# Redesigning a minibinder against an MPN domain-containing protein

Target, an MPN domain-containing protein: MSHITMRDIPQNDRPYEKCLAMGPDNLSDAELLAVIIRTGSRDSNSLALAEQILTLNYPEDGLTGLLHLSLQELMQVHGIGRVKAIQLLCIGELSRRIWKKEAVRNITVFDDPNAIANYFMEDMRHMEQEQLHVMFLNTKNVLIKDMLLAKGTVNATVASPREIFIEALRHHAVNIILVHNHPSGDPTPSQDDFNLTRRVKEAGDLIGIRLMDHVVIGDNAYCSFRKEGML

Starting binder: MRFESLEELLEAFLEYAANPANRGKDPNSGGGRTLKELFAAFEAFLEERLKEYPDDDDYAESLRSMIEHLKRRRRQ

Predicted complex (target, then binder):
């Protein structure tokens, strides 16, 4: 919709001009988003739309909330059609990929539970099924490979120590870390989690491939077996 | 004791480890002959693999760590 009163310069034109003059690092989250979803100079609502989008995923809001919105949820916002909704979904996916690449590049040593959790959190916190991953590490705790072991109910019958240690030897690992998520969002370990951890630790201690930690990922929270003294 | 593959050898270790009666056993105490043979076989396998790599290779470092572990478990 075009307006005769173009004197009411859209607020989204201000974010674009601000970005041009001062760079993107000087934009608020809403201003940044408004620049990205802007449709030409006549789109007067991009800043308001951006602010609305950033609060849409109650109770989680802000840029992180954007990562969890579906196409349908985005299109419920007045002014967001299919094109803008797809653009926002792709921005979320691009951001997730960049975060993962940066985490690997900046965290080359996984000897801290926070580093482990940060590597997995955005991928795992909203998964509908449990997934069990194993990280294979060298003697300096540098990541060699992250491998998906199982989906669905995680326990020792599904995630066999045999598979873990065969792959560890194939990838030249001497340290391993187990990571899985709880779709409930509660990272508290189950009895099955304790049983799996004990079996893997005992086998690893025997053959010289050490289980360094088991990290359970919840919704923006984690439990580390090592940090809690459970290992 | 002979193993035709790494998978066979690892399976023997994992079967041993899965038996609660074996938890905490010292391979050099009585009844530990099978475990001692497993450690020796695994050590020999890893020593052959180690020859394939330069001394300063990260994998060679990993293999030496495992070999030393197996030697410690065998000796007490």
């Amino acid at each position: 919709m075009s307006h005769i009163t173009m004197r009411d310069i859209p607020q989204n034109d201000r974010p674009y001009e601000k970005c041009l003059a001062m760079g993107p690092d000087n934009l608020s989250d809403a201003e940044l988003l408004a620049v990205i979803i802007r449709t030409g100079s006549r789109d007067s609502n991009s800043l308001a739309l951006a602010e609305q989008i950033l609060t849409l995923n109650y109770p989680e809001d802000g840029l992180t909330g954007l990562l969890h919105l579906s196409l349908q949820e985005l299109m419920q916002v007045h002014g967001i059609g299919r094109v803008k909704a797809i653009q926002l979904l792709c921005i979320g996916e691009l951001s997730r990929r960049i975060w993962k690449k940066e985490a690997v590049r900046n965290i080359t040593v996984f000897d801290d539970p926070n580093a482990i959790a940060n590597y997995f959190m955005e991928d795992m916190r909203h998964m509908e099924q449990e997934q069990l991953h194993v990280m294979f590490l060298n003697t300096k705790n540098v990541l060699i490979k992250d491998m998906l072991l199982a989906k669905g109910t995680v326990n020792a019958t599904v995630a066999s120590p045999r598979e873990i240690f065969i792959e560890a030897l194939r990838h030249h690992a001497v340290n391993i870390i187990l990571v899985h998520n709880h779709p409930s969002g509660d990272p508290t370990p189950s009895q099955d989690d304790f049983n799996l951890t004990r079996r893997v630790k005992e086998a690893g201690d025997l053959i010289g491939i050490r289980l360094m930690d088991h990290v359970v990922i919840g919704d923006n929270a984690y439990c580390s077996f090592r940090k809690e003294g459970m290992l | 004791m002979r193993f035709e593959s790494l998978e066979e050898l690892l399976e023997a270790f994992l079967e041993y480890a899965a038996n609660p009666a074996n938890r905490g056993k010292d391979p050099n105490s009585g009844g530990g002959r099978t475990l001692k043979e497993l450690f020796a076989a695994f050590e020999a396998f890893l020593e052959e693999r180690l020859k394939e790599y330069p001394d300063d290779d990260d994998y060679a470092e990993s293999l030496r760590s495992m070999i030393e572990h197996l030697k410690r478990r065998r000796r007490q």

All structures and effects on binding described here are a prediction model's plausible guesses, and none has been measured.

## A17Q

This swap is predicted to be damaging, so the starting binder remains the baseline. Ala17, on binder helix 1, only grazes the target's Glu202 and Leu206. With glutamine there, the binder cannot be placed reliably, leaving no contacts to explain the loss.

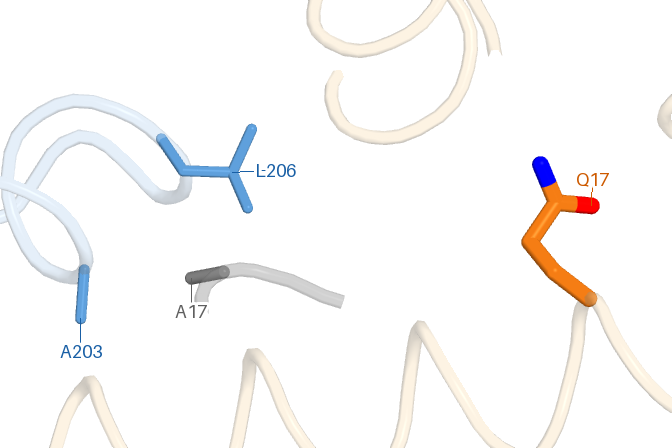
A17Q overlaid on the baseline's pose, with the old side chain in gray, the new one in orange, and target Ala203 and Leu206 in blue. Only one of the repeated predictions is pictured each time, with dashes for its possible hydrogen bonds; the text goes by what most predictions agree on, which may be fewer bonds.

## L70Y

Tyrosine is predicted to be tolerated, and the baseline stays. Leu70, on binder helix 3, rests against target Ile207. Tyrosine keeps that contact and adds a hydrogen bond to the same residue's backbone, a reminder that an extra bond need not bring a gain.

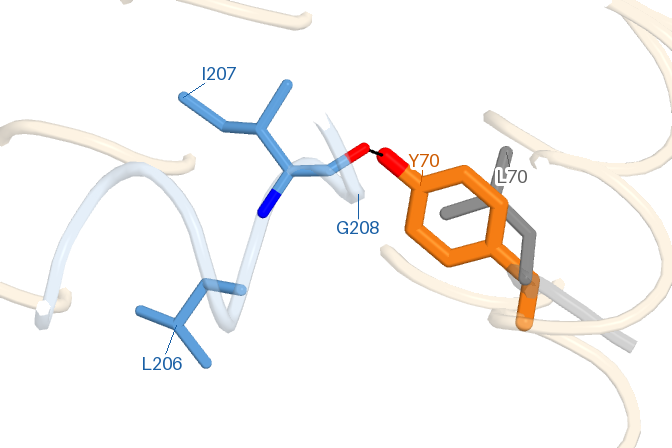
L70Y beside target Leu206, Ile207 and Gly208.

## L10S + R23F + F39Q + R49F

The design scores below the baseline and is dropped. Binder Leu10 sits among the target's Phe165, Ile166, Leu169 and Ile207, while Phe39 on binder helix 2 covers target Leu206. Polar replacements probably suit this greasy surface poorly. However, both arginines change too, and the new binding pose is uncertain, so no single swap can be blamed.

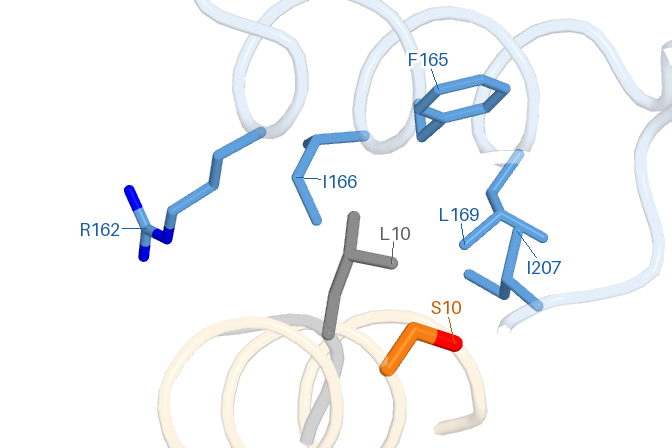
L10S with target Arg162, Phe165, Ile166, Leu169 and Ile207.

## M66Q

The modelled interaction gets stronger, and M66Q enters the baseline. Met66, on binder helix 3, touches target Leu169 and Ile209. Glutamine instead lies against target Gly208 and hydrogen-bonds to the backbone of Ile207. Its amide plausibly satisfies a backbone group at the edge of the hydrophobic patch, outweighing the lost nonpolar contacts, including that of binder Phe13 with target Ile207.

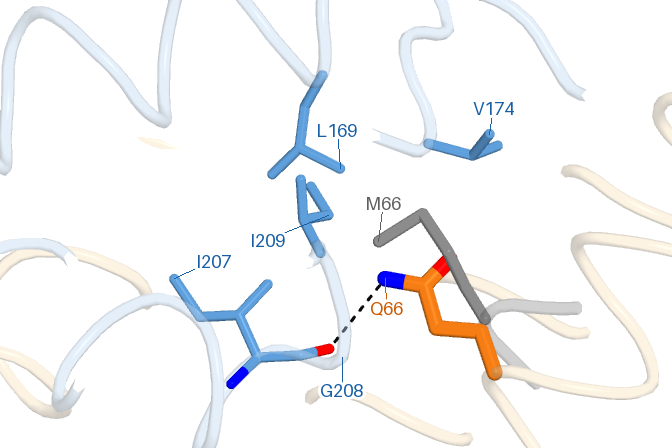
M66Q among target Leu169, Val174, Ile207, Gly208 and Ile209.

## F42L + Y59R

This pair is a predicted gain and is carried forward. On binder helix 2, the smaller Leu42 keeps target Ile207 but gives up Leu169. On helix 3, Arg59 keeps target His172 but gives up Val174.

The benefit may lie elsewhere: binder Phe13 regains target Ile207, binder Arg23 forms a salt bridge with target Glu202, and binder Tyr53 reaches target His172.

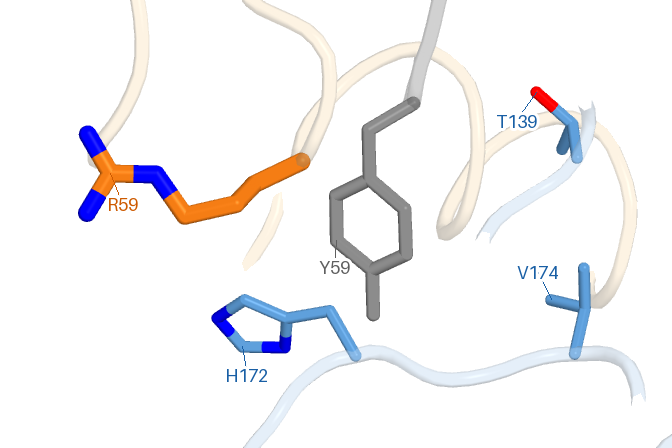
Y59R near target Thr139, His172 and Val174.

## L10F + E11P + R49Q + S62A

These swaps are expected to hurt and are not kept. Binder Phe10 retains leucine's contacts and adds target Arg162, but Pro11 loses the salt bridge to that arginine and may distort helix 1. Binder Gln49 and Ala62 lose hydrogen bonds to the backbone of target Leu169 and His172, respectively, and binder Gln66 loses its backbone bond too. New contacts from binder Leu63 and His69 apparently do not compensate.

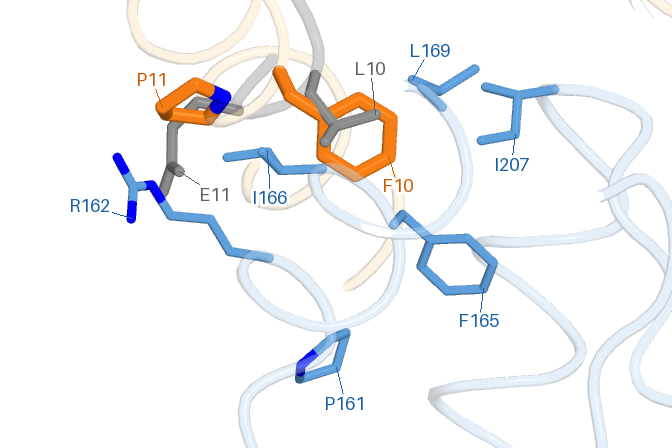
L10F + E11P facing target Pro161, Arg162, Phe165, Ile166, Leu169 and Ile207.

## Y16W + A17Q

The result is a predicted loss, leaving the baseline unchanged. Binder Tyr16 brushes target Leu206, whereas tryptophan finds no consistent partner. Binder Gln17 extends alanine's contact with target Ala203 to Glu202 and Leu206. Meanwhile, binder Arg23 loses its salt bridge to target Glu202, which may be a cost that nothing in this design repays.

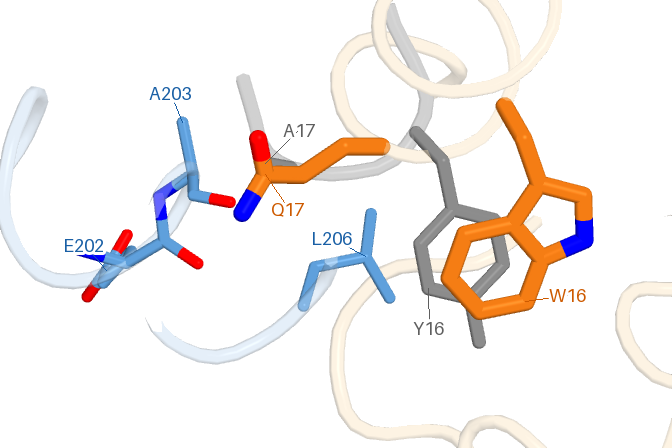
Y16W + A17Q beside target Glu202, Ala203 and Leu206.

## L6Y + F13M + R23H + E61F

This combination is predicted to be damaging and is set aside. Binder Tyr6 still meets target Leu169, and binder Met13 still meets target Leu206 and Ile207. However, His23 in the binder's loop loses the salt bridge to target Glu202, binder Phe61 hardly reaches target Thr139 where glutamate rested, and binder Leu10 slips off target Leu169. Any of these could contribute.

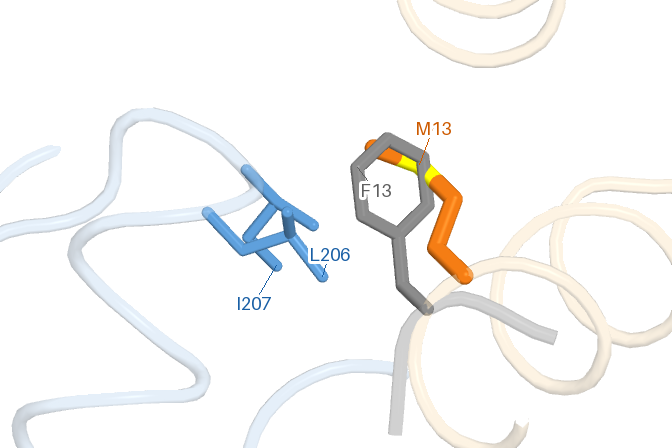
F13M against target Leu206 and Ile207.

## E7R

The charge reversal scores level with the baseline and is not adopted. Glu7, on binder helix 1, forms a salt bridge with target Arg170. Arginine pairs with target Glu163 instead, but comes near the like-charged Arg162. Both side chains lean on target Ile166, and the electrostatic changes seem to cancel.

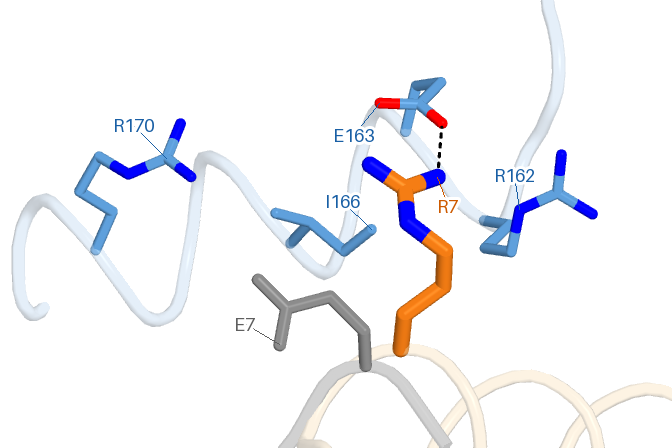
E7R with target Arg162, Glu163, Ile166 and Arg170.

## E11D + S62A + S65R

This design is predicted to be advantageous and becomes the baseline. Binder Asp11 preserves the salt bridge to target Arg162 and now also nestles against it. Binder Ala62 stays on target His172 without serine's hydrogen bond, so that bond appears dispensable.

On binder helix 3, the long Arg65 reaches target Thr139, which serine only skimmed. Binder Asp58 also settles against target Asn138 and Thr139, hydrogen-bonding to the latter. Fuller engagement of this target loop may explain the gain.

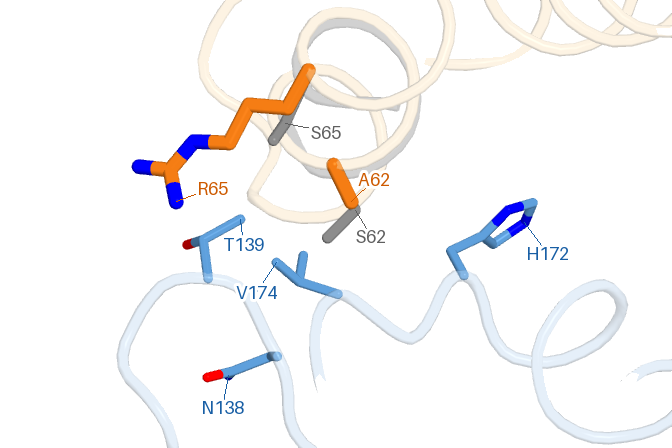
S62A + S65R near target Asn138, Thr139, His172 and Val174.

## L10V + A17Q + A40L + E47R

The design scores above the baseline, and all its swaps are kept. The smaller binder Val10 holds target Phe165 and Ile166, trading Leu169 and Ile207 for Arg162. Binder Gln17 lies against target Glu202 and Ala203 and hydrogen-bonds to the backbone of Arg199, although binder Arg23 again loses its salt bridge. Positions 40 and 47 on binder helix 2 make no lasting target contact before or after.

A17Q was a predicted loss alone and with Y16W, so its value may depend on the surrounding sequence, or its companions here may outweigh it.

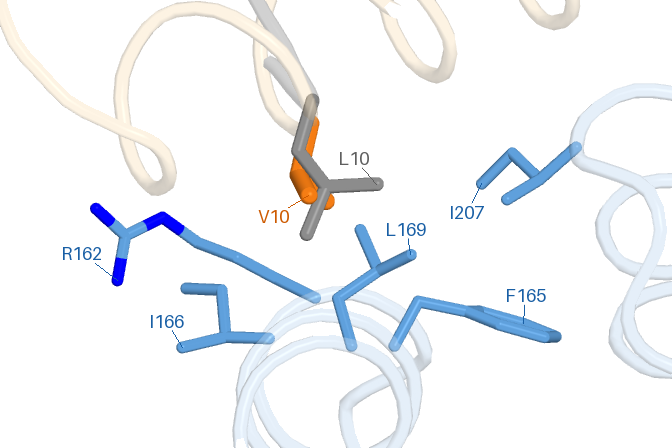
L10V among target Arg162, Phe165, Ile166, Leu169 and Ile207.

## L6I + E7D + Y16W + G32A

Together these swaps are expected to help, and they join the baseline. Binder Ile6 keeps leucine's contacts with target Leu169 and Arg170. Binder Asp7 now pairs with target Arg162 as well as Arg170. This time binder Trp16 reaches target Leu206, as does its neighbour Gln17.

Binder Ala32, like the glycine it replaces, has no regular target partner, though alanine could steady helix 2. Charge pairing, hydrophobic cover and helix stability are all possible contributors.

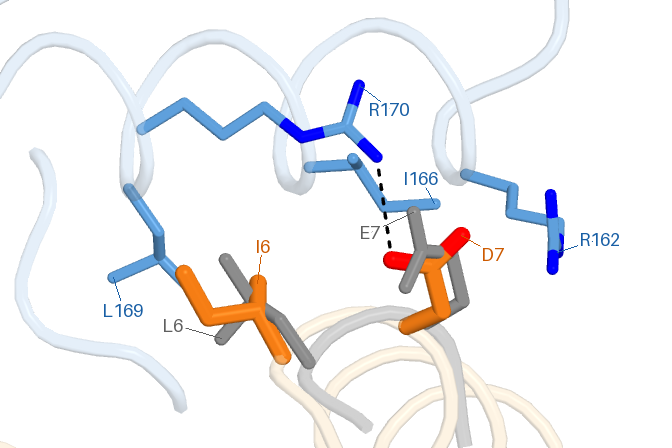
L6I + E7D facing target Arg162, Ile166, Leu169 and Arg170.

## E68A

The swap is predicted to be neutral, so the baseline keeps Glu68. Neither side chain at this position on binder helix 3 engages the target consistently, which fits the lack of effect.

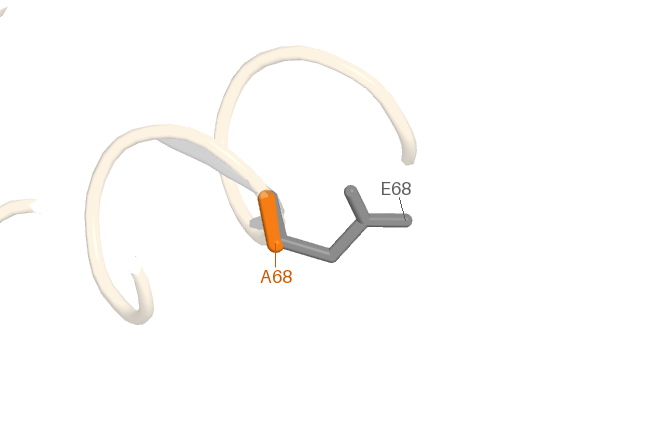
E68A, with no target residue near enough to be drawn.

## I6E + L14V + L63H

The modelled interaction gets much weaker, and the design is discarded. Binder Glu6 still touches target Leu169 and Arg170, but puts a charge against the leucine. Binder Val14 keeps target Arg162 and loses Pro161. Binder His63 adds a hydrogen bond to target His172, while binder Ala62 loses touch with it. Poorer hydrophobic cover is a plausible cause, though the contacts change little for so large a drop.

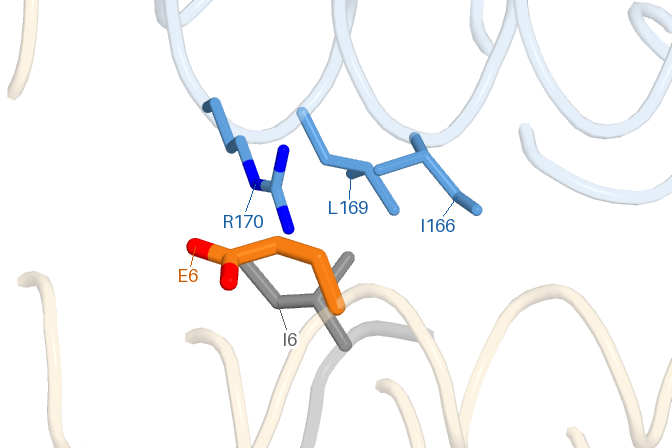
I6E beside target Ile166, Leu169 and Arg170.

## I6K + Q17N + R65Q + Q66E

This design scores far below the baseline, which stands. It has no dependable pose, so only the old contacts offer clues. Binder Ile6 covered target Leu169, binder Gln17 spanned target Glu202, Ala203 and Leu206, and binder Arg65 reached target Thr139. Binder Gln66 bonded to the backbone of target Ile207. Charged glutamate cannot donate a hydrogen bond as glutamine can, which is one possible cause among several.

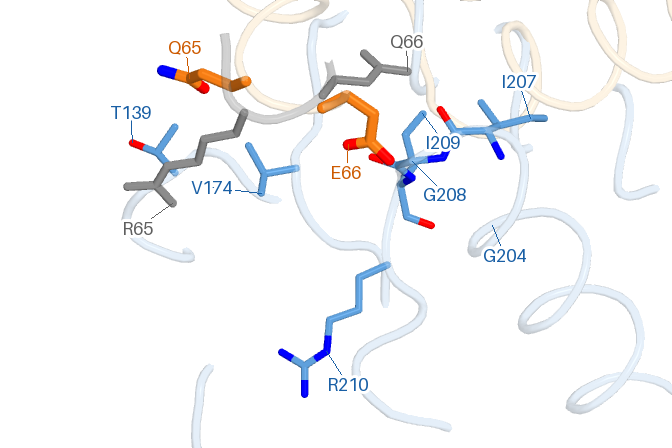
R65Q + Q66E overlaid on the baseline's pose, near target Thr139, Val174, Ile207, Gly208 and Ile209.

## D7E + R65K + L70E + R73Q

A large predicted loss rules this set out. Binder Glu7 keeps the salt bridge to target Arg170 but not Arg162, and binder Lys65 scarcely reaches target Thr139. Binder Glu70 gives up leucine's light touch on target Leu206 and Ile207, while binder Gln73 loses the hydrogen bond to the backbone of target Asp205. Binder Leu14, Gln17 and Tyr53 also shed contacts, suggesting a widespread disturbance.

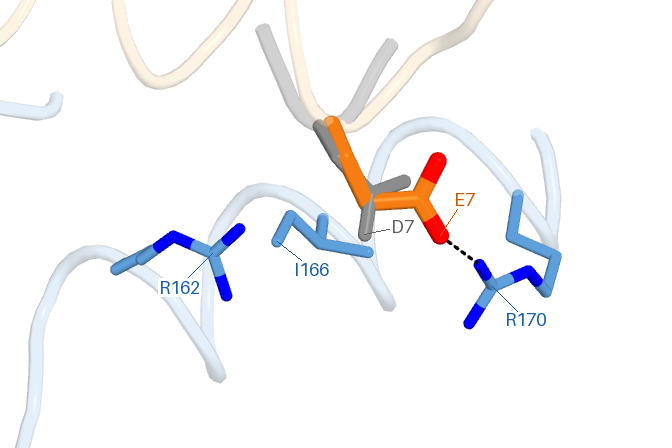
D7E with target Arg162, Ile166 and Arg170.

## The resulting binder

The best design carries L6I + E7D + L10V + E11D + Y16W + A17Q + G32A + A40L + F42L + E47R + Y59R + S62A + S65R + M66Q. It scores far above the starting binder, and its interface is predicted with confidence.

Final sequence: MRFESIDELVDAFLEWQANPANRGKDPNSGGARTLKELFLALEAFLRERLKEYPDDDDRAEALRRQIEHLKRRRRQ

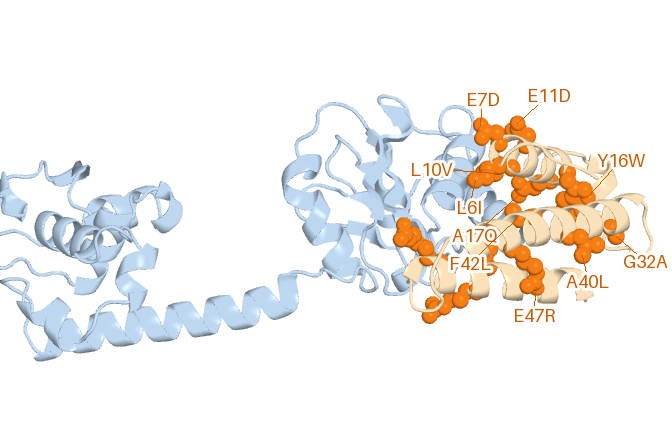
The whole final complex, with the target in pale blue, the binder in pale orange, and side chains that differ from the start as orange spheres.

## What this target wants from a binder

The predictions favor a hydrophobic centre. Binder Ile6, Val10 and Leu14 cover the target helix bearing Pro161, Phe165, Ile166 and Leu169. Binder Phe13, Trp16, Leu35, Phe39 and Leu42 gather around target Leu206 and Ile207.

Around that centre, they favor aspartates at binder positions 7 and 11, facing the target's Arg162 and Arg170, although position 7 also tolerates arginine. They also favor hydrogen-bond donors, binder Gln66, His69 and Arg73, along the target backbone at Asp205 and Ile207. Binder Asp58, Glu61 and Arg65 provide polar side chains against target Thr139, while binder Tyr53, Arg59, Ala62 and Leu63 surround target His172.

The predicted losses argue against charges at binder position 6, polar residues at 10 and 39, proline within helix 1, glutamate at 66 or 70, and replacing Arg73. These warnings come from grouped swaps, as does every predicted gain except M66Q, so each is best tested again in the sequence where it will be used.